User: The target is a gamma-butyrobetaine hydroxylase-like N-terminal domain-containing protein from Hyphomicrobiales: MSEIWPTELSVSPDRRTLSVTFTDGARFALPAERMRVLSPSAEVQGHGPGQKITVPGKRDVAIRAVQPTGNYAVRIAFDDGHDTGIFTWTYLRQLGEEGEALFAAYEAELAEKGLSRDPGSPGDFGFPLSPGSCR

The starting binder is a nanobody: QVQLAESGGGLVQPGGSLRLSCSASGGIDKFFYTGWYRQAPGKQRELVASIFSLRRPFTNYADSVKGRFTISRDNVEKRVYLEMNNLKPEDTAVYYCNANSFSGEYWGQGTQVTVSS

The two are predicted to dock like this:
């Protein structure tokens, strides 16, 4: 049976890219931010339709650790404390093939909600700076 | 069939040192992940240290062992080592070698480390 599996996984020196190569020779460079905001964890995806969370402020996130889970996935820990995402080989492939489109949709969701990729962004509110021009 | 073998466990006094070694039939060098885990009586197995990726090794350590333990891989001897310095009674556990290829996960049988005066 011919199957698509990884043949190589590596983390870049700056910890911001996971590279994966598959048995068919396809190679993908997956930004840590992309993996973080599209994490398959319930903390991001929720437990049912419409429960997905649009996670802001992750432009600078880095990979802290990568641990195998069985023989079908890796758990990826990020330096912001998120460590519940289990990335299957199939999902890593999907992120490689569809990642630009998925990230563009995420960026549109940020814009619609007034949120930002930047850490500490006021887009998640508290007291806004847009009181406008004071006179 | 891959088999992992640990060695280097034993009884040591607090403050002492031990070096654990792990080898694999067919060579440890084919695994993209190798690691040391430990399990103390009544506790869950926990990660101690790991090496991810063969080309640019990426190491990780449990907070409780940082600065005292060092994981390394020797590609000539085809072994993974855990150098354990300044050992404490809380380091007492069975230590297991773990290795993962993309086709399988493998564990050794464990080696006992006991830190006691």
């Amino acid at each position: 049976m011919s199957e698509i599996w990884p043949t190589e996984l590596s983390v870049s020196p700056d910890r911001r890219t996971l590279s994966v190569t598959f048995t068919d020779g396809a190679r993908f460079a997956l930004p840590a931010e992309r993996m973080r905001v599209l994490s398959p964890s319930a903390e991001v995806q929720g437990h049912g339709p419409g429960q997905k969370i649009t996670v802001p402020g992750k432009r600078d996130v880095a990979i802290r650790a990568v641990q195998p889970t069985g023989n079908y996935a890796v758990r990826i820990a990020f330096d912001d404390g998120h460590d519940t995402g289990i990335f299957t080989w199939t999902y890593l492939r999907q992120l490689g093939e569809e990642g630009e489109a998925l990230f563009a949709a995420y960026e549109a969701e940020l814009a619609e909600k007034g949120l930002s990729r930047d850490p500490g962004s006021p887009g998640d509110f508290g007291f806004p700076l847009s009181p406008g021009s004071c006179r | 069939q891959v088999q992992l073998a640990e060695s280097g466990g034993g009884l040591v006094q607090p403050g002492g040192s031990l070096r654990l070694s792990c080898s694999a039939s067919g060579g440890i060098d084919k695994f993209f992940y190798t690691g040391w885990y430990r399990q103390a009586p009544g506790k869950q197995r926990e990660l101690v240290a790991s090496i991810f990726s063969l080309r640019r090794p990426f190491t990780n350590y449990a907070d409780s062992v940082k600065g005292r333990f060092t994981i390394s891989r020797d590609n000539v001897e085809k072994r993974v080592y855990l150098e354990m310095n300044n050992l404490k009674p809380e380091d007492t556990a069975v230590y297991y070698c773990n290795a993962n290829s993309f086709s399988g996960e493998y564990w050794g049988q464990g080696t006992q480390v006991t830190v006691s005066s």

Where do they meet?

Expert: Mainly along the target strands T7 to V11 and R64 to P68, with W89 from a helix nearby. The binder's F32 and Y33 in CDR1, F52 and F58 in CDR2, and F102 in CDR3 cover this surface. Numbering is sequential along each chain, with no antibody scheme. All structures and binding effects here are computed predictions, not measurements.

User: What about the binder edits Y33->F, R55->N, F58->Y and F102->E together?

Expert: Y33 touches target Q67 and P68, R55 forms a salt bridge with target E8, and F58 and F102 cover patches around target V11 and W89. This candidate is predicted to destabilize the complex greatly. No reliable pose emerges; a charge beside target L9 and W89 is one plausible cause.

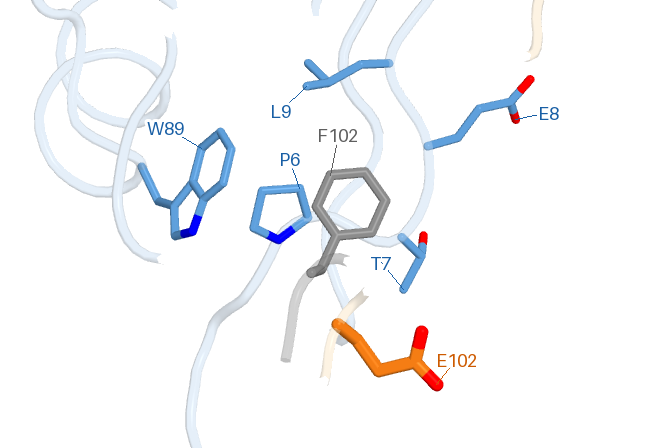
F102->E overlaid on the earlier pose, with the old side chain gray, the new one orange, and target P6 to L9 and W89 blue. Each close-up shows one of several predicted models, with close polar atoms joined by dashes; the text goes by what most predictions agree on, which may be fewer bonds.

User: And F102->M with S103->F?

Expert: F102 lies against target P6 to L9 and W89, while S103 grazes target N71. The prediction is strong destabilization, with no dependable placement. Flexible methionine may replace a flat ring poorly, though the added bulk at 103 could also matter.

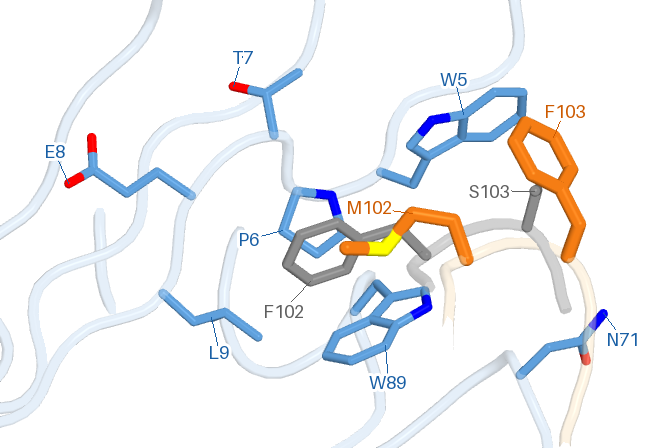
F102->M and S103->F with target W5 to L9, N71 and W89.

User: What does F52->L do alone?

Expert: F52 contacts target L9, S10, V11, L18 and V66. Leucine is predicted to stabilize the complex, making this the current lead. It keeps only target V66, and binder R56 leaves target P13, so the contacts do not explain the gain.

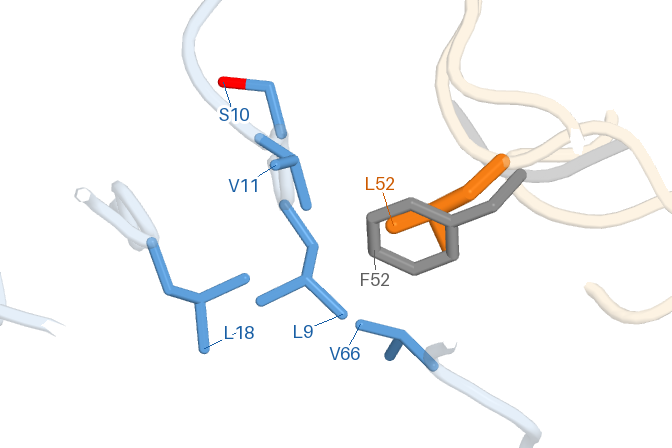
F52->L among target L9 to V11, L18 and V66.

User: Suppose that lead takes Y33->K and F58->Y.

Expert: Y33 rests on target Q67 and P68, and F58 on target V11, R15 and I63 to A65. The pair is predicted to destabilize the complex severely, leaving its geometry uncertain. Losing the ring against proline or burying a new hydroxyl could be responsible.

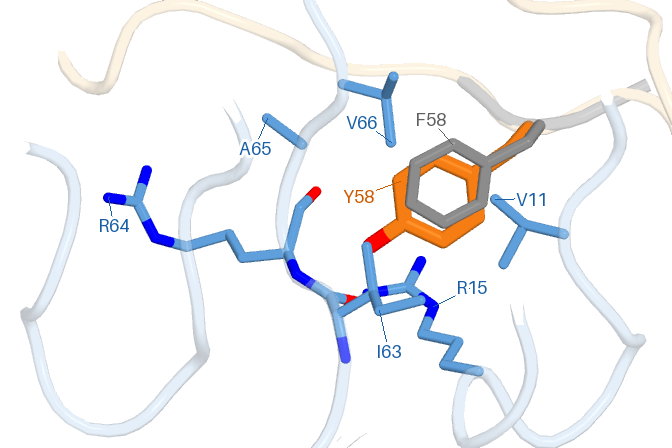
F58->Y overlaid on the earlier pose, near target V11, R15 and I63 to V66.

User: How about S53->I?

Expert: S53 sits against target S10. A large destabilization is predicted. Isoleucine finds no steady partner, although binder L54, R56 and T59 gain contacts. A bulky, branched side chain may fit poorly here and shift the loop.

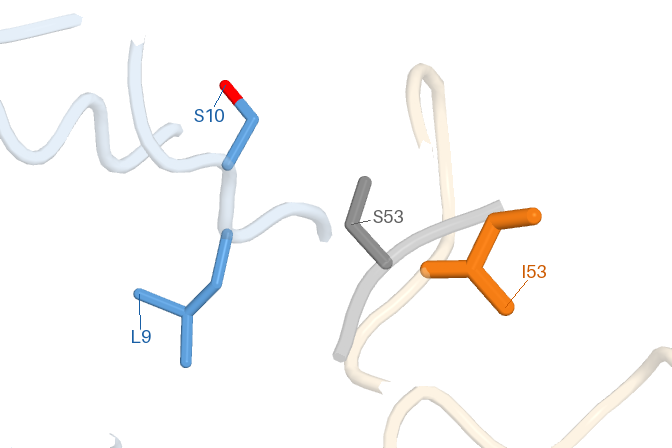
S53->I beside target L9 and S10.

User: And Y33->W?

Expert: Y33 leans on target Q67 and P68. Predicted stability is about unchanged, so the current lead stays. Tryptophan keeps both contacts and hydrogen-bonds to the backbone of target V66, suggesting room for a larger ring without a clear benefit.

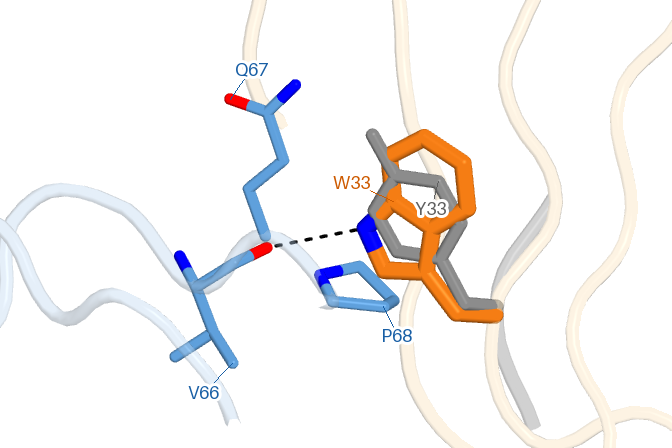
Y33->W beside target V66, Q67 and P68.

User: What if Y33->K comes with S53->L?

Expert: Y33 meets target Q67 and P68, and S53 meets target S10. Together the edits are predicted to destabilize the complex sharply, and no trustworthy pose results. Leucine may repeat isoleucine's apparent crowding, but lysine's share cannot be separated.

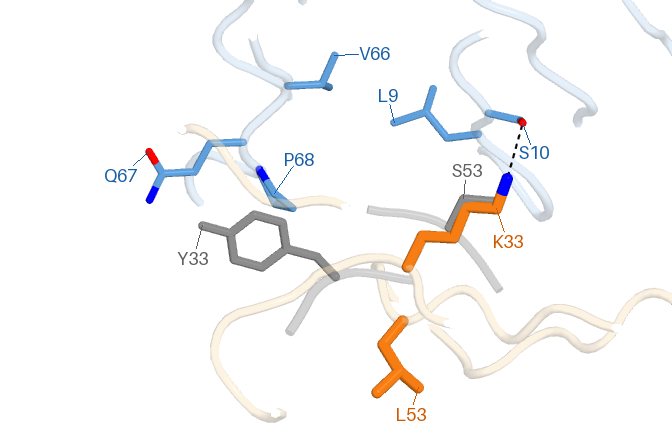
Y33->K and S53->L with target L9, S10 and V66 to P68.

User: Consider I28->T, F58->E, N100->L and S103->T.

Expert: I28 has no steady contact, F58 covers the patch around target V11, N100 touches target P68, and S103 brushes target N71. The modelled complex is far less stable, its arrangement unresolved. Putting a carboxylate on F58's partly hydrophobic patch is a likely contributor.

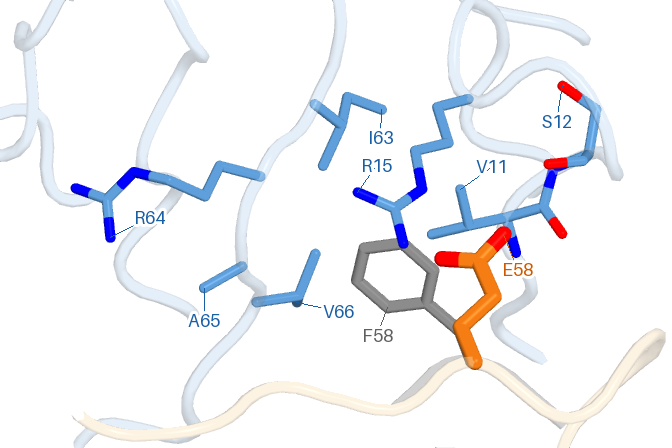
F58->E overlaid on the earlier pose, near target V11, R15 and I63 to V66.

User: What happens with F32->Y and R56->N?

Expert: F32 contacts target L9 and P68, while R56 lies near target R27, another positive charge. This candidate is predicted to stabilize the complex and becomes the current lead. Y32 keeps those contacts, N56 grazes target V11, and binder T59 gains a backbone hydrogen bond to target R15. Reduced repulsion may help, though neither edit is isolated.

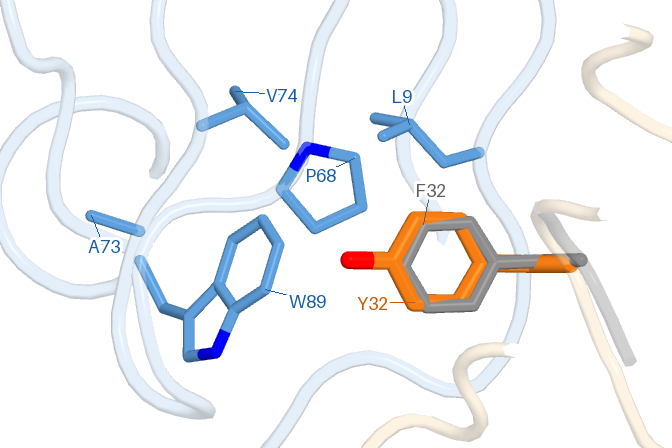
F32->Y among target L9, P68, A73, V74 and W89.

User: How does Y33->W fare on this background?

Expert: Y33 now touches only target P68. The edit leaves predicted stability essentially level and is not kept. W33 adds target Q67 and the hydrogen bond to target V66, and binder L52 reaches target S10 and V11. Extra contacts alone evidently need not help.

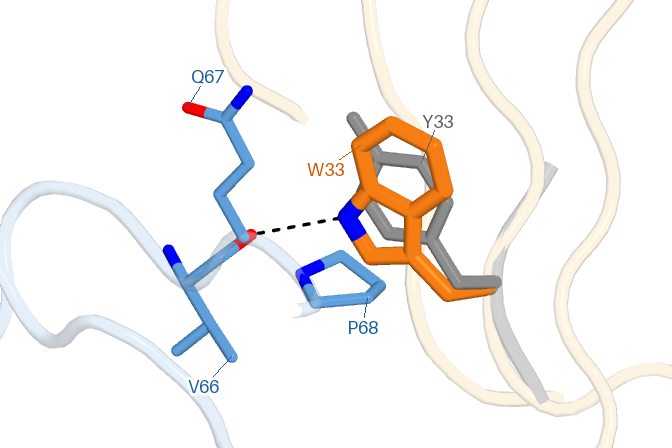
Y33->W against target V66 to P68.

User: What about L52->I, S53->N, T59->I and F102->L?

Expert: L52, S53 and T59 meet target V66, S10 and R15 respectively; F102 covers its patch and makes a backbone hydrogen bond to target W5. These edits are predicted to destabilize the complex greatly. Without a credible pose, the lost ring and a crowded CDR2 are only possible explanations.

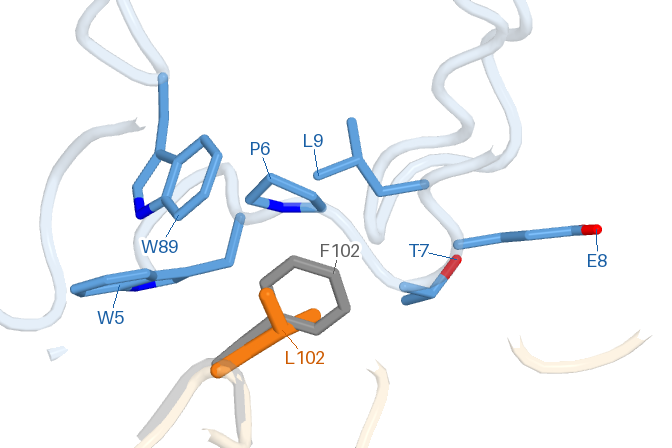
F102->L beside target W5 to L9 and W89.

User: And S53->H, N56->M, F58->E and T59->Q?

Expert: S53, N56 and T59 touch target S10, V11 and R15 respectively, while F58 spans both strands. Strong destabilization is predicted. H53 reaches target E8 to S10, and E58 forms a salt bridge with target R15, but contact with target I63 to A65 disappears, as does T59's hydrogen bond. The charge pair probably cannot repay those losses.

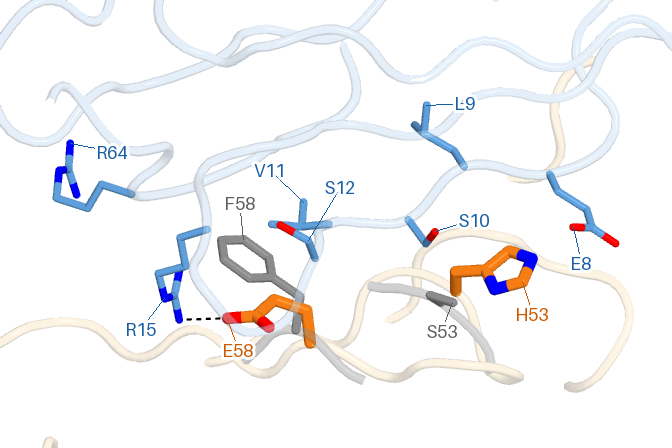
F58->E and S53->H with target E8 to S12, R15 and R64.

User: What do R55->N, N56->G, N100->H and S103->E do?

Expert: R55 pairs with target E8, N100 rests on target P68, and N56 and S103 skim target V11 and N71. Computed stability hardly moves, and the current lead stands. N55 hydrogen-bonds to target E8, G56 loses contact, and H100 and E103 keep the same partners. The salt bridge therefore seems replaceable.

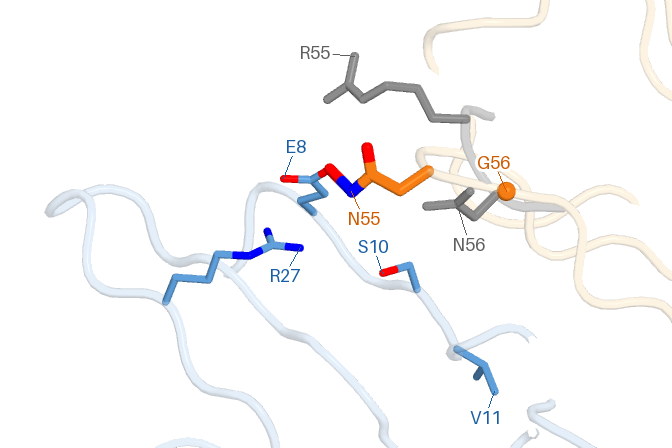
R55->N and N56->G with target E8, S10, V11 and R27.

User: Take S53->G, R55->Q, F58->L and F102->W.

Expert: S53 touches target S10, R55 pairs with target E8, and the phenylalanines cover their patches around target V11 and W89. The combination is predicted to destabilize the complex heavily. W102 retains the packing, but G53 only brushes target L9, Q55 disengages, L58 loses target I63 and R64, and binder T59 loses its hydrogen bond. A looser CDR2 may be the cause.

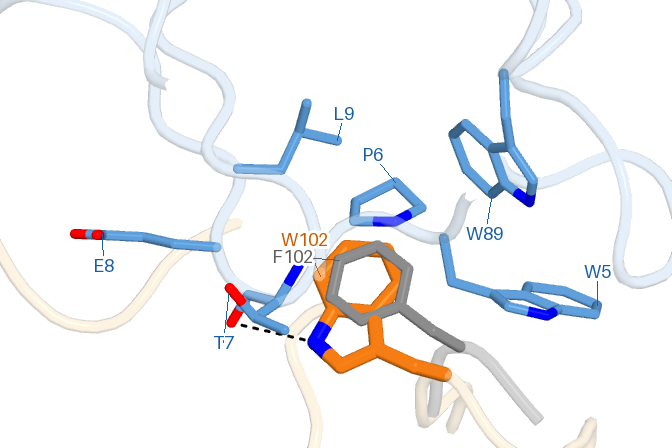
F102->W beside target W5 to L9 and W89.

User: How about Y33->W, S53->G, N100->F and S103->K?

Expert: Y33 and N100 both touch target P68, S53 meets target S10, and S103 grazes target N71. This set is predicted to stabilize the complex and becomes the current lead. W33 again bonds to target V66, W33 and F100 lie against target P68, and binder L52 gains target L9 to V11. G53 and K103 make only glancing contact. Rings suit proline's nonpolar face, and glycine may let CDR2 settle, but no single edit can take credit.

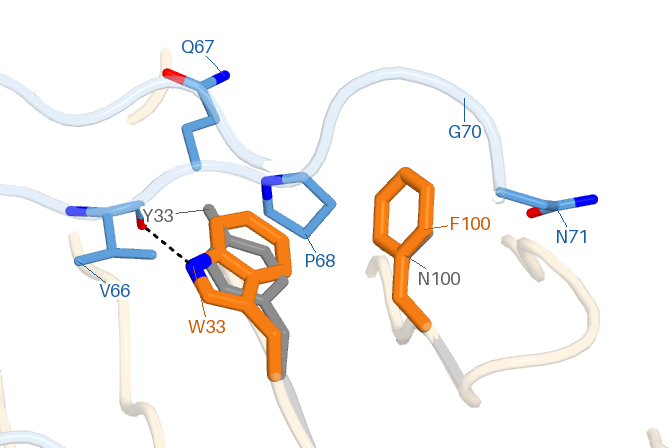
Y33->W and N100->F with target V66 to P68, G70 and N71.

User: And L52->H, G53->S, F58->M and F102->I?

Expert: L52 and F58 bridge the two target strands, G53 skims target L9, and F102 covers target P6 to L9 and W89. The complex is predicted to be greatly destabilized, with no convincing pose. Removing two rings while placing polar histidine among hydrophobic residues could explain it.

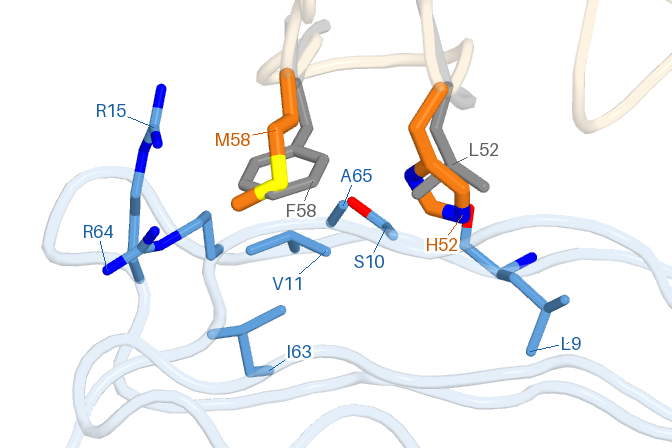
F58->M and L52->H with target L9 to V11, R15 and I63 to A65.

User: What about F58->M with F102->S?

Expert: F58 touches target V11, R15, I63, A65 and V66, and F102 touches target W5 to L9 and W89. The pair is predicted to destabilize the complex and is not kept. M58 loses target I63 and V66, while S102 holds only target W5 and T7. Binder Y32 trades target P68 and W89 for P6 and T7, perhaps partly filling the vacated space.

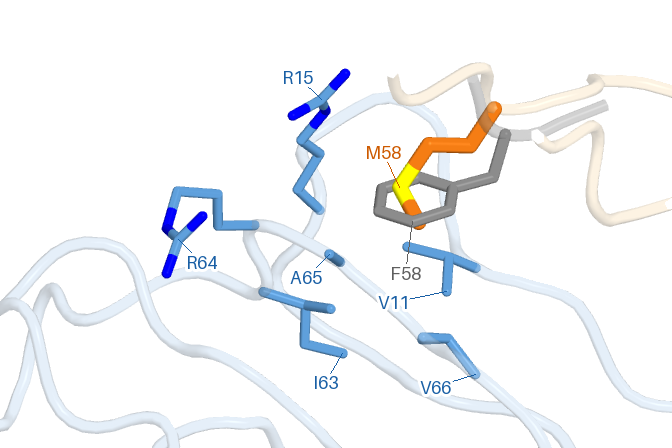
F58->M near target V11, R15 and I63 to V66.

User: Which design is best overall, and what does this target want?

Expert: The best carries F32->Y, Y33->W, F52->L, S53->G, R56->N, N100->F and S103->K, and its predicted complex is far more stable than the starting one: QVQLAESGGGLVQPGGSLRLSCSASGGIDKFYWTGWYRQAPGKQRELVASILGLRNPFTNYADSVKGRFTISRDNVEKRVYLEMNNLKPEDTAVYYCNAFSFKGEYWGQGTQVTVSS

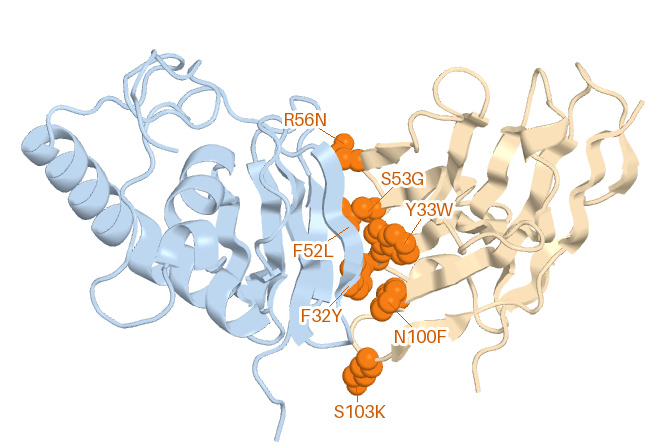
The whole final complex, with the target pale blue, the binder pale orange, and side chains differing from the start as orange spheres.

The predictions favor phenylalanine at binder 58, spanning the target strands, and at 102, against target P6 to L9 and W89. Every candidate replacing either fares worse, though each carries other edits too. They also favor leucine at binder 52 and aromatic rings at 32, 33 and 100 around target P68. Binder Y37, T59 and N60 add hydrogen bonds to target Q67, R15 and R64 respectively.

Binder positions 55, 56 and 103 appear more tolerant, with a neutral residue perhaps preferable at 56, near target R27. The predictions argue against anything larger than serine at 53, and against trading the rings at 33, 58 or 102 for charged side chains.